# Reading an antibody interface with a Methylobacterium DUF4926 protein

The starting design is an antibody Fv that uses both chains to sit across strands and loops of a DUF4926 domain-containing protein from Methylobacterium. Every structure and outcome here is computed, and none comes from a binding measurement.

Target sequence: MSVVAAFARSSPGSPAEIRELDLVRLAVPVRSDAGQDVPAGAVGTVVGIWAGGSGFEVEFSEPFEALATVRSREISDHQPFHG

Starting Fv: VH: QVQLVQSGAEVKKPGASVKVSCKASGYTFTGPIIHWVRQAPGQGLEWMGRIIFDKGITKYAPRLQDRVTMTRDTSTSTVYMELSSLRSEDTAVYYCARLTGGDNSVMRVWGQGTTVTVSS VL: DVVMTQSPLSLPVTLGQPASISCKSSQSLLVFGIENMLNWFQQRPGQSPRRLIYKASNRFSGVPDRFSGSGSGTDFTLKISRVEAEDVGVYYCMQSLQPSRTFGQGTRLEIK

The predicted pose of the binder on its target:
């Protein structure tokens, strides 16, 4: 007599690929192209992708307006763009 | 202090183009994001697009993208908005502006506006 | 595009009384479960707009504390605790979630 108690463990998959117009959140401070220090936790929009998807141009509007080059390891979280 | 000073009023005929300038002063030459917003008489605000000054990278409102071009001149700290194939519904006050950013001590984050009148 | 809907479109208020303006978005403006990408602007008669509120509830420097913003997700409110004569004008909400910004239709505040 078998008891059907299948408890599947789900493994988290790799994070989804970050694409243009996705929102990203910084894990660490990043120096902007203009020399400003964009703080950890800042949220920005991906406006360019390079280095085979490991480097991003990110447009921030808070706490101030900035453009920065951000590496994938400097990103703590992302949210897909929904047009 | 940062100021955005725009070019003067324009009167145009349907089918013409208009180019409005917006000069930033009091900036260190660091990459501000400049938005363009228009307001037809008695109407609300309509976002037209933005330009990232240092790189010249633009994003336009989808309804205008076929007719609007934004450029900049780094030597004069000036951005431009050009709207082509003008129609009477393009009659509006056109503003350049910084729309977001929290700790900017600028006294003027919107330009004074440029009236564009399109009439036959 | 994110559609921003304001109500009321016309708001007559007695001096010294509170005022409340609603703004609703067609999709959530909440980012990472913590921040709402919603802004408020004021346009006094004959003037360019000015910034009032960012991230739903943060006042810009120089904005009186009688102005407060609240809400989350899709529903947002601008409140003026005691309306003054200088508060006459049109108030706009704007989403900054997407690079293509969109404004509400505006709410005209008048003294009755």
């Amino acid at each position: 007599m078998s008891v059907v108690a299948a408890f599947a463990r789900s493994s988290p998959g790799s994070p989804a690929e970050i694409r243009e117009l996705d929102l990203v959140r910084l894990a660490v401070p990043v120096r902007s192209d203009a020399g400003q220090d964009v703080p950890a936790g800042a949220v920005g929009t991906v406006v360019g992708i390079w280095a085979g998807g490991s480097g991003f141009e990110v447009e921030f509007s808070e706490p101030f307006e900035a453009l920065a080059t951000v590496r994938s390891r400097e990103i703590s979280d992302h949210q897909p763009f929904h047009g | 202090q940062v100021q955005l000073v725009q070019s003067g009023a324009e009167v145009k005929k349907p089918g013409a183009s208009v180019k409005v300038s917006c000069k930033a002063s009091g900036y260190t030459f660091t990459g501000p994001i400049i938005h363009w917003v228009r307001q037809a008489p008695g109407q609300g605000l309509e976002w037209m697009g933005r330009i990232i000054f240092d790189k010249g990278i633009t994003k336009y409102a989808p309804r205008l993208q076929d007719r609007v071009t934004m450029t900049r001149d780094t030597s004069t700290s000036t951005v431009y908005m050009e709207l082509s194939s003008l129609r009477s519904e393009d009659t509006a006050v056109y503003y350049c502006a910084r729309l977001t950013g929290g700790d900017n001590s600028v006294m003027r984050v919107w330009g004074q506006g440029t009236t564009v009148t399109v009439s036959s | 595009d994110v559609v921003m809907t304001q109500s009321p479109l016309s708001l007559p208020v007695t001096l010294g009384q509170p005022a409340s303006i609603s703004c609703k978005s067609s999709q959530s403006l909440l980012v990472f479960g913590i921040e709402n990408m919603l802004n408020w602007f004021q346009q006094r008669p004959g003037q360019s707009p000015r910034r009032l509120i960012y991230k739903a509830s943060n006042r810009f420097s120089g904005v009186p504390d009688r102005f407060s913003g609240s809400g989350s997700g899709t529903d947002f409110t601008l409140k003026i605790s005691r309306v003054e004569a200088e508060d006459v004008g049109v108030y706009y909400c704007m989403q900054s979630l997407q690079p293509s910004r969109t404004f509400g239709q505006g709410t005209r505040l008048e003294i009755k």

Numbering is sequential along each chain, with no antibody scheme applied. The heavy chain covers an acidic stretch: its R50 and R98 form salt bridges with target E59 and E65, respectively, and its I33 touches both glutamates. Light-chain V31 rests against target L23 and V43, while light-chain F32 nestles among target L23, V24, R25, V43, D77, H78 and Q79.

## Step 1: heavy-chain I33->F and V106->F

Together, heavy-chain I33->F and V106->F are predicted to stabilize the complex. In CDR-H1, F33 keeps the contacts with target E59 and E65 and also reaches A66, while heavy-chain H35 gains a hydrogen bond to E65. Position 106 in CDR-H3 has no consistent contact before or after.

The broader ring at 33 may cover this surface better, but the two effects cannot be separated. This variant becomes the current lead.

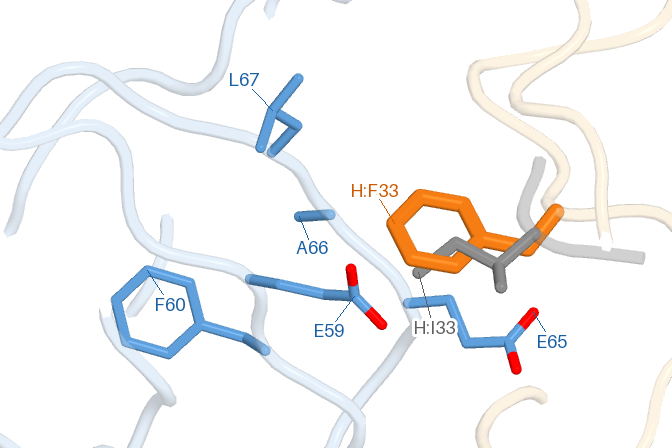
Heavy-chain I33->F, with the old side chain gray, the new one orange, and target E59, F60, E65, A66 and L67 blue. In every panel, a dashed line is a polar contact in that particular model; the text counts only contacts that most of the models share.

## Step 2: light-chain V31->L

With light-chain V31->L, predicted binding is much weaker. The CDR-L1 valine lies against target L23 and V43, whereas the leucine variant cannot be placed reliably. Leucine is also hydrophobic but branches farther from the backbone, so shape may be the problem. V31 stays.

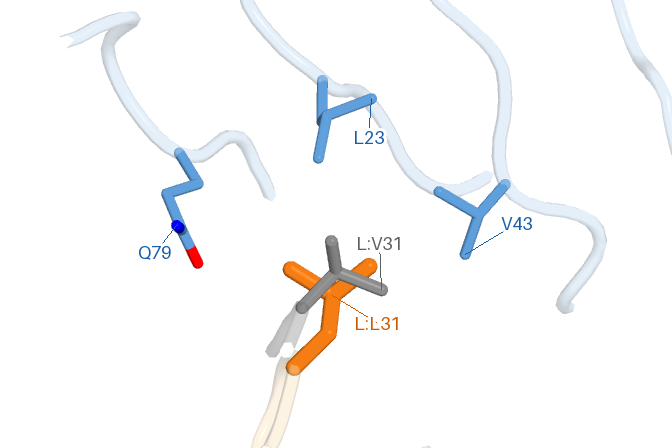
Light-chain V31->L beside target L23, V43 and Q79.

## Step 3: heavy-chain L99->N

Heavy-chain L99->N makes the modelled interaction much stronger. Either residue only grazes target E65, so direct contact does not explain the gain.

Elsewhere, heavy-chain N104 gains a backbone hydrogen bond with target P63, and heavy-chain D54 and I57 meet target A34 and L67, respectively. Heavy-chain R98 loses its salt bridge to target E65. The polar asparagine may let CDR-H3 settle differently, and it is carried forward.

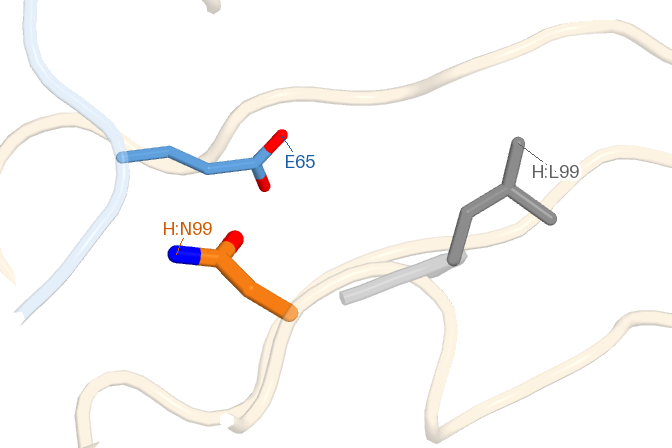
Heavy-chain L99->N near target E65, with the old binder laid onto the new pose.

## Step 4: heavy-chain T30->M and light-chain Q27->L

Pairing heavy-chain T30->M with light-chain Q27->L leaves predicted binding about the same. In CDR-H1, methionine keeps target A34 and Q36 and adds G35, but a backbone hydrogen bond to Q36 disappears. In CDR-L1, leucine touches target F81 as glutamine does. Gains and losses may cancel, and neither mutation is kept.

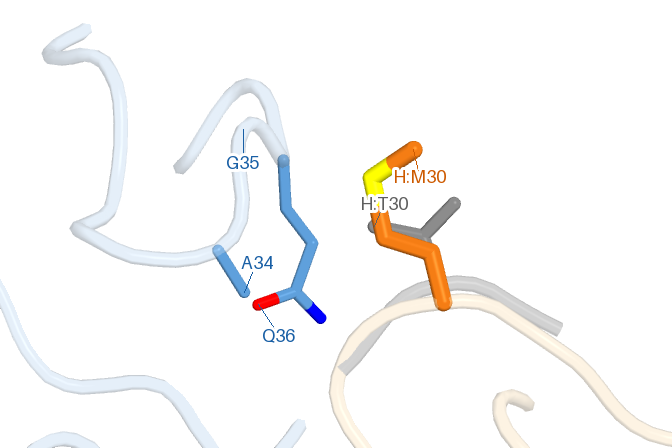
Heavy-chain T30->M with target A34, G35 and Q36.

## Step 5: heavy-chain D54->E

The modelled interaction is essentially unchanged by heavy-chain D54->E. Both acidic residues touch target A34 from CDR-H2, and the extra methylene finds no new partner. The current lead retains D54.

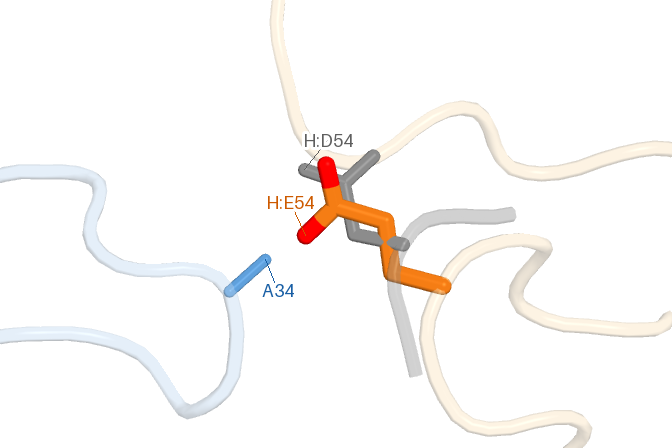
Heavy-chain D54->E next to target A34.

## Step 6: light-chain V31->I and F32->L

Light-chain V31->I and F32->L are predicted to destabilize the complex greatly. I31 preserves valine's contacts. L32 holds on to target R25, V43 and Q79, including a backbone hydrogen bond to Q79, but loses L23, V24, D77 and H78.

Leucine probably cannot span these strands as a flat aromatic ring does, although I31 may share the blame and some heavy-chain contacts also vanish. Both mutations are dropped.

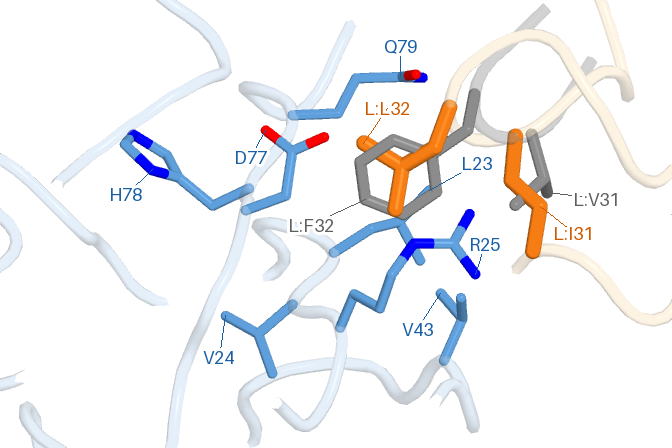
Light-chain V31->I and F32->L among target L23, V24, R25, V43, D77, H78 and Q79.

## Step 7: light-chain V31->L

Applied to the current lead, which now includes heavy-chain N99, light-chain V31->L again makes predicted binding much weaker. No dependable pose emerges. The same result in two backgrounds suggests that leucine fits poorly beside target L23 and V43, so valine remains.

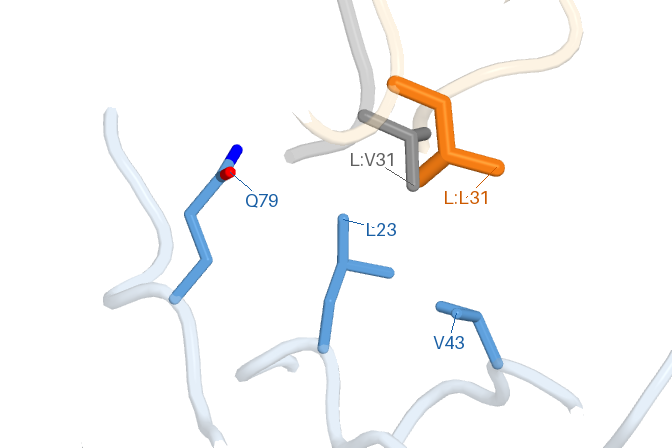
Light-chain V31->L with target L23, V43 and Q79.

## Step 8: heavy-chain F33->H and light-chain K55->R

The modelled interaction gets much weaker with heavy-chain F33->H plus light-chain K55->R. Beforehand, F33 covers target E59, E65 and A66, and K55 in CDR-L2 touches target E62. Afterward, the placement is too uncertain to read contacts. A smaller, more polar ring may replace phenylalanine poorly, but the arginine could also contribute. Neither is kept.

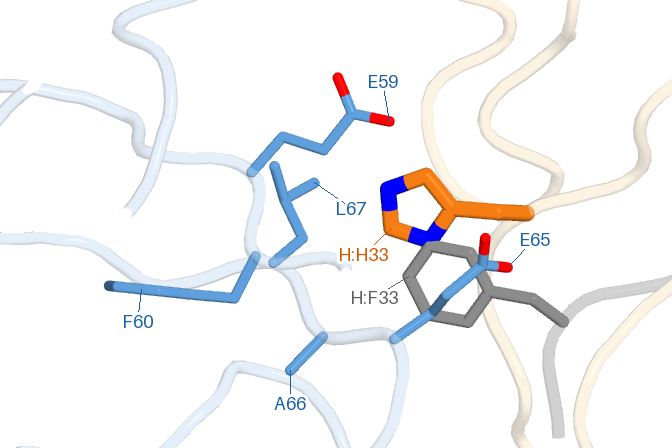
Heavy-chain F33->H near target E59, F60, E65, A66 and L67.

## Step 9: heavy-chain D103->K

Heavy-chain D103->K is predicted to destabilize the complex substantially. This CDR-H3 position only brushes target P63 in either form, while heavy-chain T30 and D54 lose target A34.

The local contacts offer no clear explanation, but adding positive charge near an acidic surface is evidently no guarantee of improvement. D103 stays.

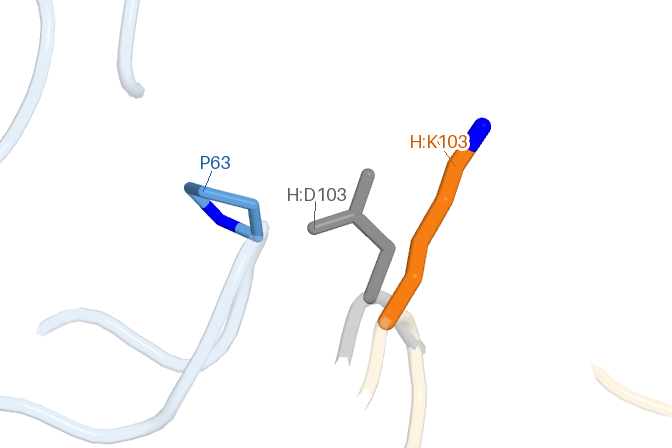
Heavy-chain D103->K beside target P63.

## Step 10: heavy-chain F33->L

Predicted binding is far weaker after heavy-chain F33->L. The ring's fit against target E59, E65 and A66 gives way to an unresolved pose. Because isoleucine supports a pose in the starting design, an aromatic ring is not strictly required, and side-chain shape probably matters. The current lead keeps F33.

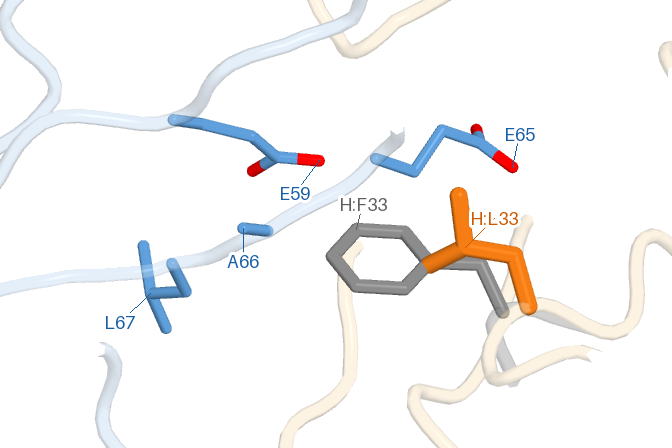
Heavy-chain F33->L laid onto the earlier design's pose, with target E59, E65, A66 and L67.

## Step 11: heavy-chain G102->L

Heavy-chain G102->L has little effect on predicted binding. The CDR-H3 glycine skims target P63 and F64, while leucine makes no lasting contact. The added bulk seems to be accommodated without being used, and it is not carried forward.

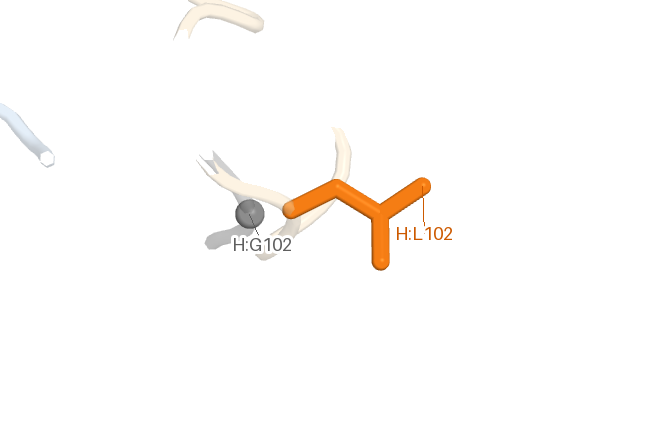
Heavy-chain G102->L, with no target residue close enough to draw.

## Step 12: light-chain Q98->A and P99->K

Combining light-chain Q98->A and P99->K makes the modelled interaction much weaker. In CDR-L3, alanine gives up most of glutamine's contact with target F81. Lysine forms a salt bridge with target E59 but loses proline's close fit against T45 and E59.

The new ion pair may not repay the lost packing and the cost of removing water from a charge. Either mutation could be responsible, and both are dropped.

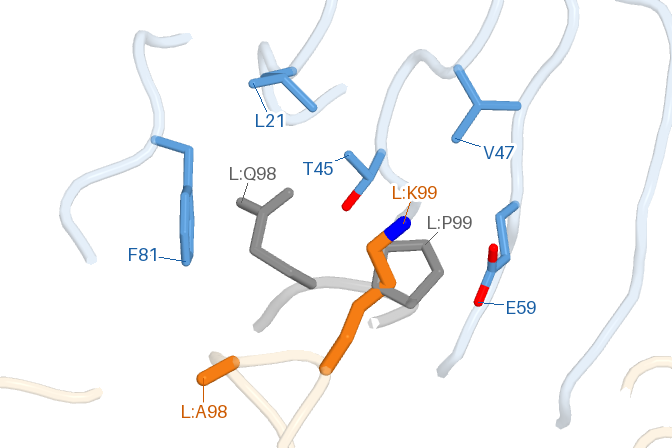
Light-chain Q98->A and P99->K with target L21, T45, V47, E59 and F81.

## Step 13: heavy-chain G31->N

After heavy-chain G31->N, predicted binding is about level with the current lead. Glycine lightly touches target A34, Q36 and E65, whereas asparagine hydrogen-bonds to the E65 backbone. Such a bond replaces one with water, which may explain the lack of net gain, though other contacts shift too. G31 remains.

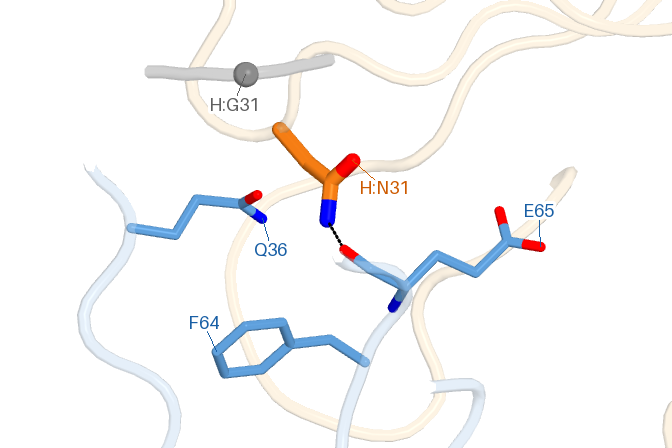
Heavy-chain G31->N near target Q36, F64 and E65, with the old binder laid onto the new pose.

## Step 14: light-chain G33->F

Light-chain G33->F leaves the modelled interaction much as it is. Despite sitting next to light-chain F32, neither residue engages the target consistently, so the extra ring apparently has nothing to cover. It is not kept.

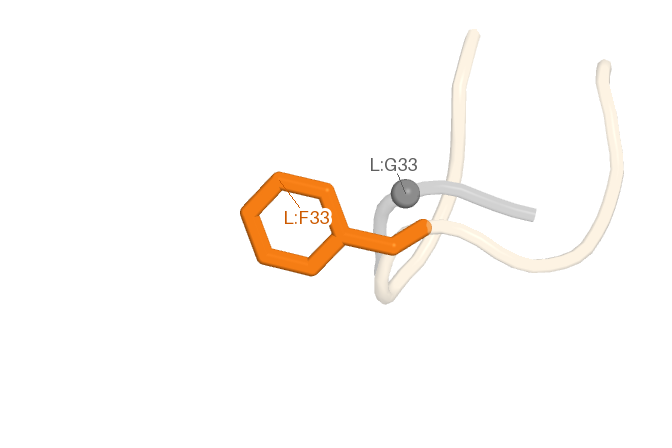
Light-chain G33->F, with no target residue near enough to show.

## Step 15: light-chain P99->L

Light-chain P99->L is predicted to stabilize the complex. Leucine lies against target T45 and E59, as proline does. Light-chain Q27 gains hydrogen bonds to the backbone of target H82 and G83, and heavy-chain K55 forms a salt bridge with target D33, while some other heavy-chain contacts lapse.

Leucine may preserve the nonpolar fit while freeing CDR-L3 from proline's backbone constraint. The mutation joins the current lead.

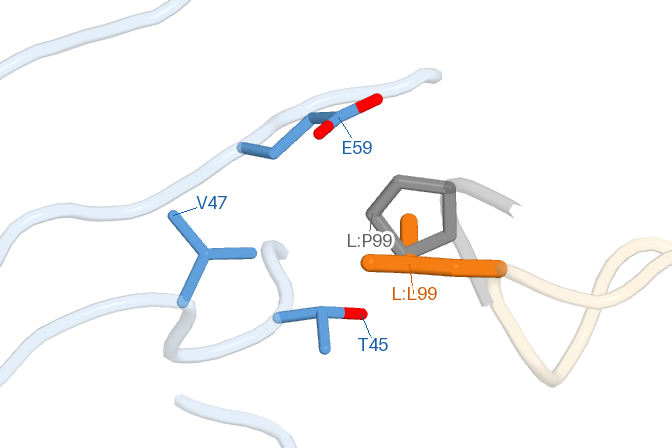
Light-chain P99->L with target T45, V47 and E59.

## The best design and what this target favors

The best design carries heavy-chain I33->F, L99->N and V106->F, plus light-chain P99->L. Its predicted binding is much stronger than the starting design's, and its interface is modelled with confidence.

Final Fv: VH: QVQLVQSGAEVKKPGASVKVSCKASGYTFTGPFIHWVRQAPGQGLEWMGRIIFDKGITKYAPRLQDRVTMTRDTSTSTVYMELSSLRSEDTAVYYCARNTGGDNSFMRVWGQGTTVTVSS VL: DVVMTQSPLSLPVTLGQPASISCKSSQSLLVFGIENMLNWFQQRPGQSPRRLIYKASNRFSGVPDRFSGSGSGTDFTLKISRVEAEDVGVYYCMQSLQLSRTFGQGTRLEIK

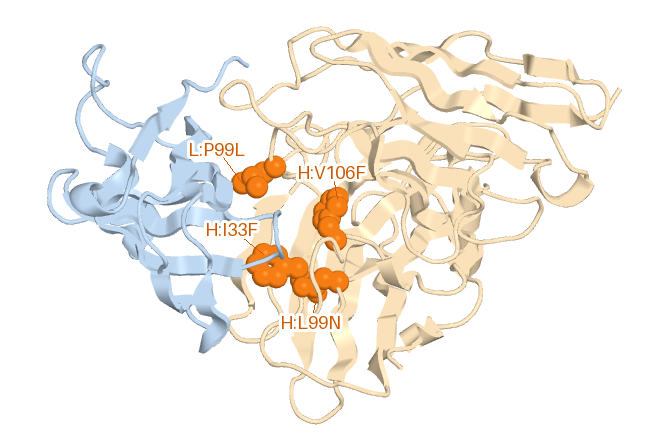
The whole final complex, with the target pale blue, the binder pale orange, and side chains that differ from the start as orange spheres.

On the light chain, the predictions favor aromatic F32 across the target strands around L23 and H78, with compact V31 beside it. They also favor nonpolar L99 against target T45 and E59, with Q98 retained beside target F81.

On the heavy chain, they favor F33 over target E59, E65 and A66, supported by polar partners for the target's acids: R50 for E59, H35 for E65 and K55 for D33. In CDR-H3, polar N99 and acidic D103 are preferred despite making little direct contact.

The changes to avoid are leucine at light-chain 31 or heavy-chain 33 and lysine at heavy-chain 103. Paired mutations also cast doubt on shrinking light-chain F32 or Q98, lysine at light-chain 99, and histidine at heavy-chain 33. Extra bulk at the edge of the interface brings no predicted benefit.